Single changes to a nanobody against an EthD domain-containing protein

The surface that the nanobody covered was mostly helical, with a run of small and nonpolar side chains bordered by polar and acidic ones. It belonged to an EthD domain-containing protein from Burkholderiales. All structures and gains or losses in binding described here came from computation, and none from experiment.

Target sequence: MFKIIYCIRKKAGLTREQFLSHWLGVHGPIVVENQAVLRIARYVQTAPLEHDFSARVERRGVLDPAYDGVAELYWADETDFRHAFADGEALRIQKILADDERNFVDHAGSARWISREIVAVPCAPTR

Starting nanobody (VHH) sequence: DVQLQASGGGSVQAGGSLRLSCVASQNIESFYGMGWYRQVPGSQRERVALIGETSTNYAGSVEGRFTISRDNAKNSIYLQMNNLKPEDSAVYYCRAYGDRAYWGQGTQVTVSS

In silico complex, binder last:
Amino acid sequence: MFKIIYCIRKKAGLTREQFLSHWLGVHGPIVVENQAVLRIARYVQTAPLEHDFSARVERRGVLDPAYDGVAELYWADETDFRHAFADGEALRIQKILADDERNFVDHAGSARWISREIVAVPCAPTR
Amino acid sequence: DVQLQASGGGSVQAGGSLRLSCVASQNIESFYGMGWYRQVPGSQRERVALIGETSTNYAGSVEGRFTISRDNAKNSIYLQMNNLKPEDSAVYYCRAYGDRAYWGQGTQVTVSS
């Protein structure tokens, strides 16, 4: 399974709430509605959670500024992955998504890369 | 548990206007975003407009003619549809994006030539 991980810093001038609203309420829906054309097998948006344990978790050091979200996009195989980056319709949709990112992403402060998951402890069955 | 009630559909001649309303059963500030989708028989639902806290996104086919807005005090979003065309005829659905995605019931818009 092929994966892109995208560590996102919000665009300067946005509050955390404005960033999450656009990312989860505007951008994400556009990705979801184009899932079939992009052949995305799984799409996960991971947002920071404010928690009274946050200081304990963060005590090992943090970026300044920290990432404001992580997107994870999955493809079943290399054929589907290559399709998303080569097919004419898929490329048009990727441009729409990239253009939308200018509304909420600090691209210079963000990072994305092709990756592979190594599952060391598998997820328990849904109870 | 989340209810979205859409209204304001109807029949209008081409060039006319309609305003759709969607009332949520909870505080809409708790959603990340809301929006309008539409569907003609035999097709998939398509995005019309989405609204976040301070941002919007429009489908190209409605840009410049439709305006989405929100009123947090009334737990509502609106779609002002101007210069309507026969191609805008569809069932319009309200959607909200919170802990999961929610759909409202549709409201019919019919635009005659």
């Amino acid at each position: 399974m092929f994966k892109i991980i995208y560590c996102i810093r919000k665009k300067a001038g946005l509050t955390r709430e404005q960033f999450l609203s656009h990312w989860l309420g505007v951008h994400g829906p556009i990705v979801v509605e184009n899932q079939a054309v992009l052949r995305i097998a799984r799409y996960v948006q991971t947002a920071p959670l404010e928690h009274d344990f946050s200081a304990r978790v963060e005590r090992r050091g943090v970026l300044d500024p920290a990432y404001d979200g992580v997107a994870e996009l999955y493809w079943a195989d290399e054929t589907d992955f290559r399709h998303a980056f080569a097919d004419g319709e898929a490329l048009r949709i990727q441009k729409i998504l990239a253009d939308d990112e200018r509304n909420f992403v600090d691209h210079a402060g963000s990072a994305r890369w092709i990756s592979r998951e190594i599952v060391a402890v598998p997820c328990a069955p849904t109870r | 548990d989340v209810q979205l009630q859409a209204s304001g559909g109807g029949s209008v001649q081409a060039g006319g206007s309609l305003r759709l309303s969607c009332v949520a059963s909870q505080n809409i500030e708790s959603f990340y975003g809301m929006g309008w989708y539409r569907q003609v028989p035999g097709s998939q639902r398509e995005r019309v407009a989405l609204i976040g806290e301070t941002s919007t996104n429009y489908a190209g086919s409605v840009e410049g003619r439709f305006t989405i807005s929100r009123d947090n005090a009334k737990n509502s979003i609106y779609l002002q549809m101007n210069n309507l065309k026969p191609e805008d005829s569809a069932v319009y659905y309200c959607r909200a994006y919170g802990d999961r995605a929610y759909w409202g019931q549709g409201t019919q818009v019919t635009v005659s030539s």

Residues are numbered sequentially along each chain, without an antibody numbering scheme. In the starting model, the binder's Tyr32 in CDR1 lay against the target's Leu20 and Leu24, while Tyr97 in CDR3 met the target's Pro29. From CDR2, Leu50 and Asn57 covered the target's Val26, and Glu53, Thr54 and Ser55 faced the stretch from Glu17 to His22. The framework residue Arg47 formed a salt bridge with the target's Glu33. Each variant carried one change and was compared with the current lead, the best design up to that point, which at first was the starting nanobody.

1. Leu50→Val, in CDR2, was predicted to bind worse. Both side chains rested against the target's Val26. Elsewhere, the binder's Asn57 reached the target's Ile30, but its Thr54 lost contact with Gln18. Valine is shorter than leucine and branches nearer the backbone, so it may have filled this nonpolar spot less well. The starting design remained the current lead.

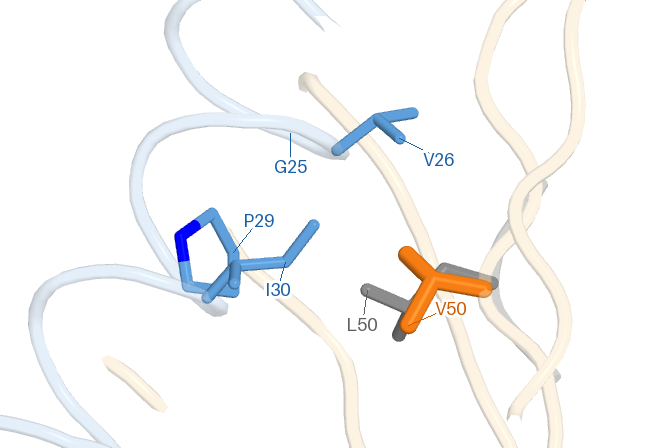
Leu50→Val near the target's Gly25, Val26, Pro29 and Ile30, with the old side chain in gray, the new one in orange and target residues in blue. Dashes in these pictures mark polar contacts in a single prediction; the text counts only contacts that most of the models share.

2. Gly52→Ser, also in CDR2, was expected to help. Glycine had only grazed the target's Ser21 and Val26, whereas serine fitted against Ser21 and His22 and hydrogen-bonded to the histidine. The binder's Ser55 gave up its own bond to His22 and settled against the target's Asn103, while binder residues Tyr32 and Asn57 gained contact with Ser21 and Ile30, respectively. A small polar side chain apparently filled a gap that glycine had left empty. This variant became the current lead.

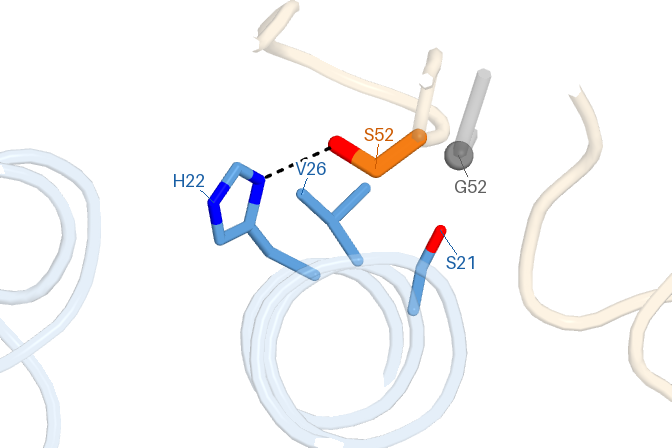
Gly52→Ser with the target's Ser21, His22 and Val26.

3. With Ser55→Asn, the nanobody was less likely to bind, by the model. The larger amide lay against the target's Asn103, just as serine had at this CDR2 position, and nothing new was gained. The contacts did not explain the decline. Ser55 was kept.

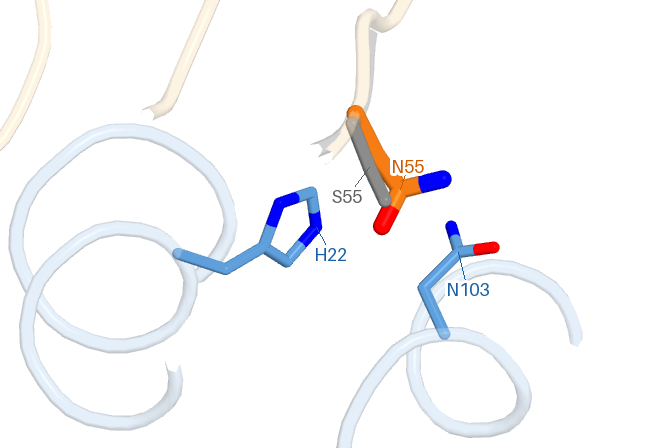
Ser55→Asn beside the target's His22 and Asn103.

4. Ser52→Thr was predicted to be strongly deleterious. Serine had nestled against the target's Ser21 and His22, but with threonine the nanobody could not be placed reliably on the target. Threonine keeps the hydroxyl and adds only a methyl group, which suggested that there was very little spare room here. The current lead retained serine.

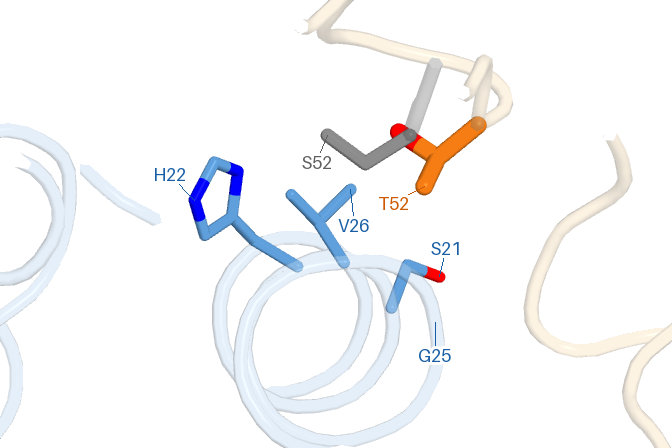
Ser52→Thr among the target's Ser21, His22, Gly25 and Val26.

5. Ser55→Arg was expected to hurt a great deal. Serine had touched the target's Asn103, while the arginine variant gave no dependable complex from which to read contacts. Taken with the milder loss for asparagine, this suggested a position that tolerated larger side chains poorly, although arginine's charge could also have mattered. The change was dropped.

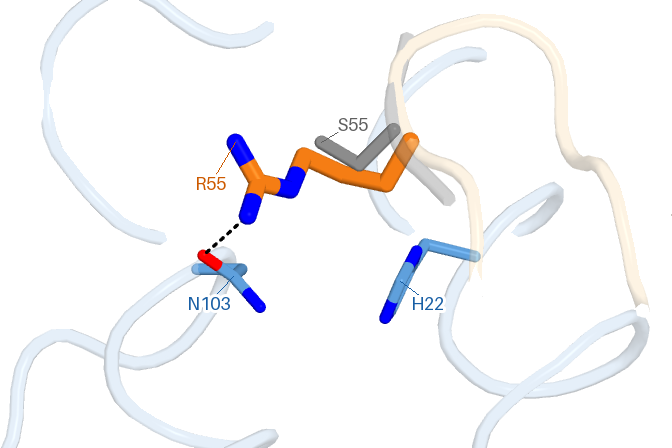
Ser55→Arg with the target's His22 and Asn103.

6. The CDR2 variant Glu53→Tyr was predicted to bind much worse. Tyrosine kept the backbone hydrogen bond to the target's Ser21 and added contact with Glu17 and Ser21. However, the binder's Ser52 lost both its contact and its bond with His22, which bonded to Ser55 instead. The framework residue Tyr37 also lost a hydrogen bond that it made to the target's Glu33 in the current lead. The ring may have gained its local contacts at the price of shifting the rest of the interface, and it was not adopted.

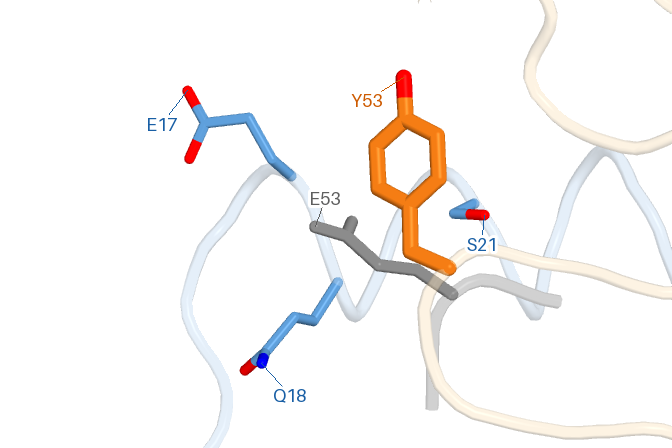
Glu53→Tyr next to the target's Glu17, Gln18 and Ser21.

7. Tyr32→Phe, in CDR1, made binding far less likely, by the model. Like tyrosine, phenylalanine lay against the target's Ser21 and Leu24 and bonded to Ser21 through its backbone. The only chemical difference was the missing hydroxyl, and the contacts offered no reason for so large an effect. Tyr32 stayed in place.

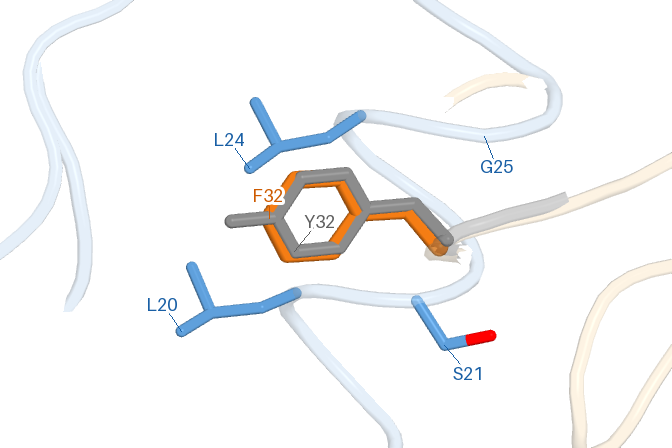
Tyr32→Phe near the target's Leu20, Ser21, Leu24 and Gly25.

8. For Leu50→Tyr, the prediction was much worse binding. Leucine had sat against the target's Val26, but no trustworthy arrangement of the two proteins emerged with tyrosine. A long, rigid ring was probably too much for a space that suited leucine, so close to the target's helix. The current lead was unchanged.

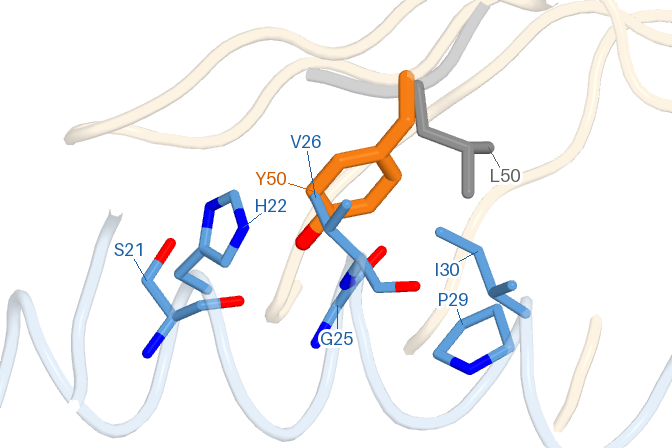
Leu50→Tyr, with the variant overlaid on the earlier design's pose, near the target's Ser21, His22, Gly25, Val26, Pro29 and Ile30.

9. Ser52→Tyr was expected to hurt severely. In place of serine's close fit with the target's Ser21 and His22, the model found no convincing way to dock the nanobody. If threonine was already too large for this spot, an aromatic ring would be harder still to accommodate. Serine was retained.

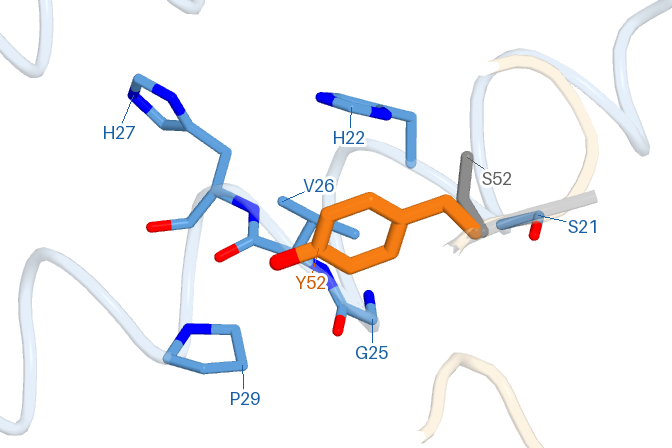
Ser52→Tyr, superimposed on the earlier design's pose, with the target's Ser21, His22, Gly25, Val26, His27 and Pro29.

10. Ser52→Asn was predicted to be highly deleterious. Asparagine can donate and accept hydrogen bonds, so in principle it could have replaced serine as a partner for the target's His22. Yet the placement of this variant was too uncertain to interpret. Polarity alone seemed insufficient, since every replacement larger than serine fared badly, and the current lead kept Ser52.

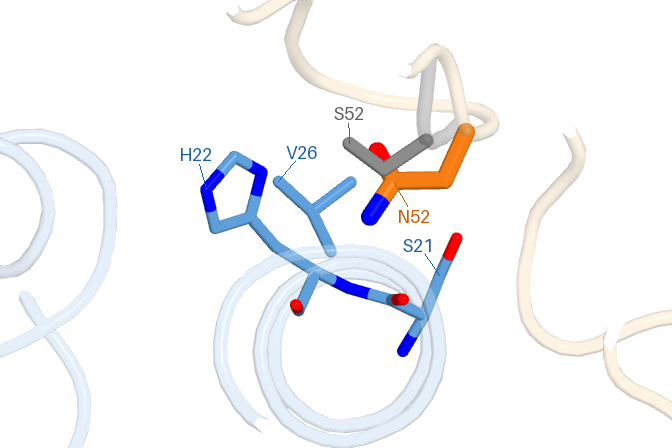
Ser52→Asn, set onto the earlier design's pose, beside the target's Ser21, His22 and Val26.

11. Leu50→Glu left the nanobody much less likely to bind, by the model. Leucine had offered the target's Val26 a nonpolar partner, and with glutamate no reliable bound structure was obtained. Burying a carboxylate against such a surface would mean stripping away its water with little in return, a plausible reason for the loss. Leucine, which had also outperformed valine and tyrosine, was kept.

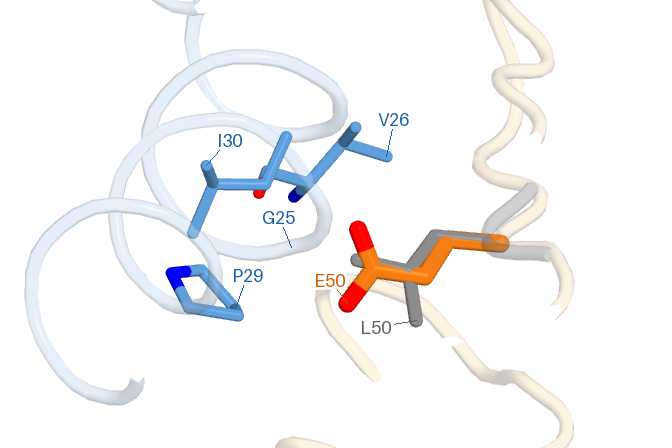
Leu50→Glu, overlaid on the earlier design's pose, with the target's Gly25, Val26, Pro29 and Ile30.

12. Tyr97→Val, in CDR3, was predicted to bind far worse. The tyrosine ring had lain across the target's Gly25 and Pro29, whereas valine merely brushed Leu24. The binder's Leu50 picked up contact with Pro29, but Ser52 came away from His22, which bonded to Ser55 instead, and the bond from Tyr37 to the target's Glu33 disappeared. Glycine and proline offer a good resting place for a flat ring, and valine was probably too short to cover it. Tyr97 remained.

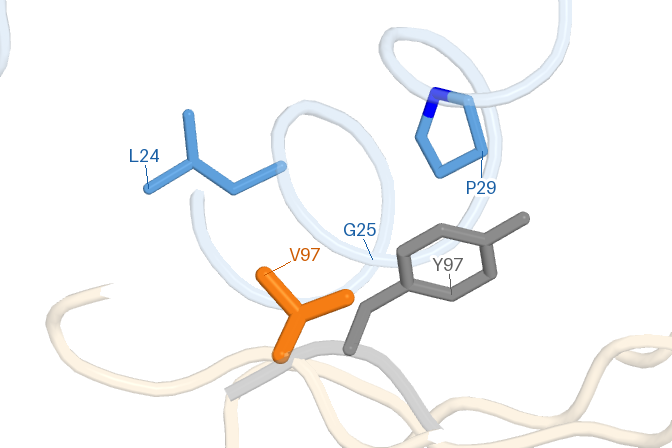
Tyr97→Val near the target's Leu24, Gly25 and Pro29.

13. A large loss in binding was predicted for Tyr32→His. Histidine preserved the backbone hydrogen bond to the target's Ser21 and the contacts with Ser21 and Leu24, and the binder's Glu53 gained contact with Gln18. As with phenylalanine, the contacts did not account for the result. Neither alternative ring could stand in for tyrosine, which the current lead retained.

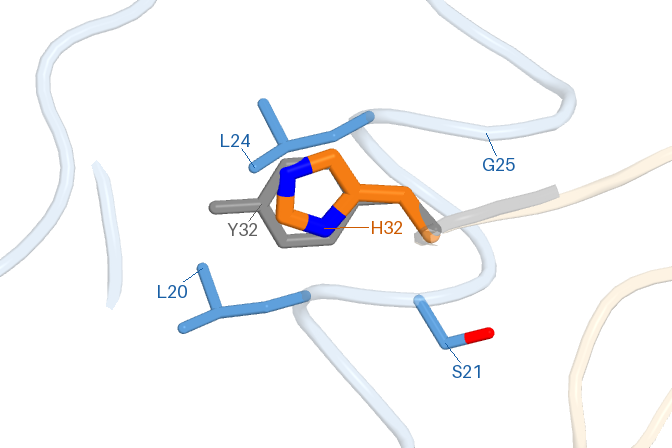
Tyr32→His with the target's Leu20, Ser21, Leu24 and Gly25.

14. Ile51→Leu, in CDR2, was expected to hurt considerably. Either residue made only glancing contact with the target's Val26, so the interface gave no direct explanation. This position usually points into the nanobody's own core, and altered branching might have disturbed the support for its neighbors Leu50 and Ser52. Isoleucine was kept.

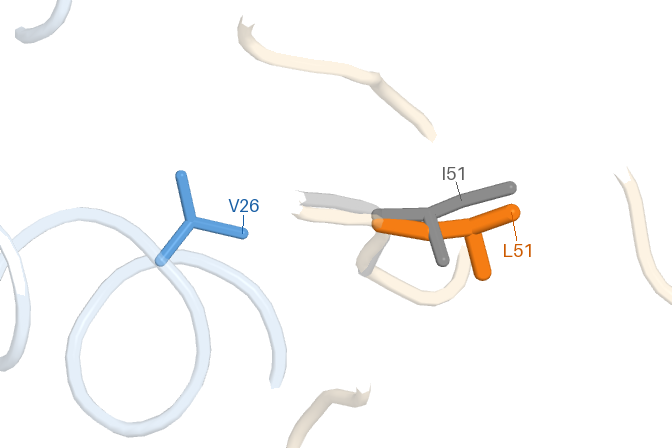
Ile51→Leu and the target's Val26.

15. Glu53→Lys was predicted to bind better. Lysine kept the backbone hydrogen bond to the target's Ser21, lay along Glu17 and Ser21, and formed a salt bridge with Glu17. Nearby, the binder's Thr54 gained contact with His22, and its Ser55 gained a hydrogen bond to Asn103. In the starting model, Glu53 had placed a negative charge close to Glu17, so the reversal plausibly turned an unfavorable pairing into an attractive one. Tyrosine had also removed that charge and reached the same target residues, which pointed to lysine's positive charge and flexibility as the useful features. This variant became the current lead, carrying Ser52 with it.

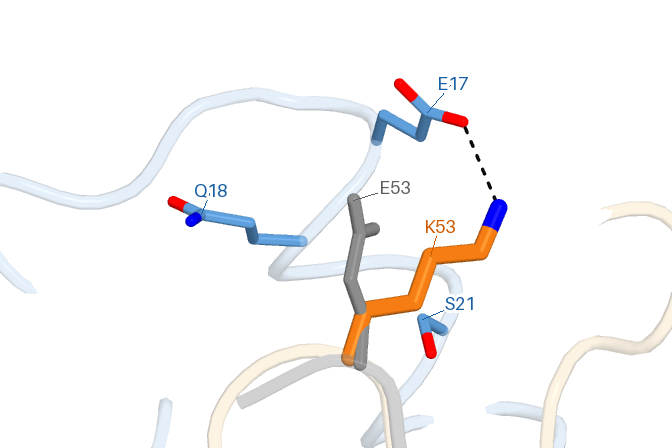
Glu53→Lys beside the target's Glu17, Gln18 and Ser21.

16. Tyr97→Trp was predicted to be very deleterious. Tryptophan still met the target's Pro29 but no longer covered Gly25. The binder's Arg47 lost contact with Ile30, and the target's His22 lost both its hydrogen bond to Ser52 and its contact with Thr54. The broader ring may have pushed the nanobody out of position. Together with the valine result, this suggested that the site suited tyrosine's particular size and shape, and the change was not kept.

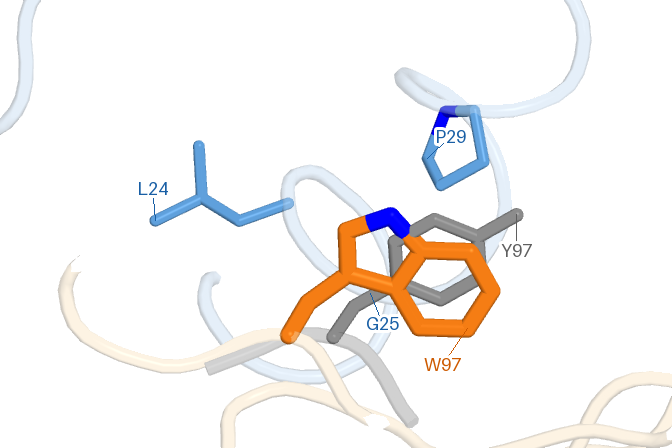
Tyr97→Trp near the target's Leu24, Gly25 and Pro29.

The best design overall combined Gly52→Ser and Glu53→Lys. It was predicted to bind much better than the starting nanobody, and its interface was modelled with confidence.

Final sequence: DVQLQASGGGSVQAGGSLRLSCVASQNIESFYGMGWYRQVPGSQRERVALISKTSTNYAGSVEGRFTISRDNAKNSIYLQMNNLKPEDSAVYYCRAYGDRAYWGQGTQVTVSS

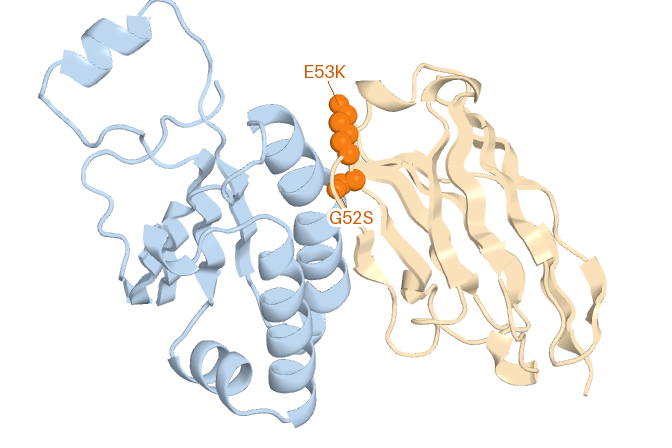
The whole final complex, with the target in pale blue, the binder in pale orange and the side chains that differ from the start as orange spheres.

Against this target, the predictions favored a closely fitted CDR2. Binder position 50 did best with a medium-sized nonpolar leucine against the target's Val26, and position 51 with isoleucine. Position 52 called for serine, small enough to fit by the target's Ser21 and able to bond to His22, and position 53 for a flexible, positively charged lysine opposite Glu17. Serine was also preferred at position 55, beside the target's Asn103. Outside CDR2, tyrosine was favored at position 32, against the target's Ser21 and Leu24, and at position 97, across Gly25 and Pro29.

Several binder residues supported the final interface without ever being varied. Tyr37 and Arg47 engaged the target's Glu33, Thr54 lay against Gln18 and His22, and Asn57 touched Val26 and Ile30 while hydrogen-bonding to Asp100.

The predictions argued against anything larger than serine at binder positions 52 and 55, a shorter, aromatic or acidic residue at 50, and tyrosine at 53. They also discouraged seemingly conservative swaps at 32, 51 and 97. What they favored was preserving the existing fit while filling a small polar gap and complementing a nearby negative charge.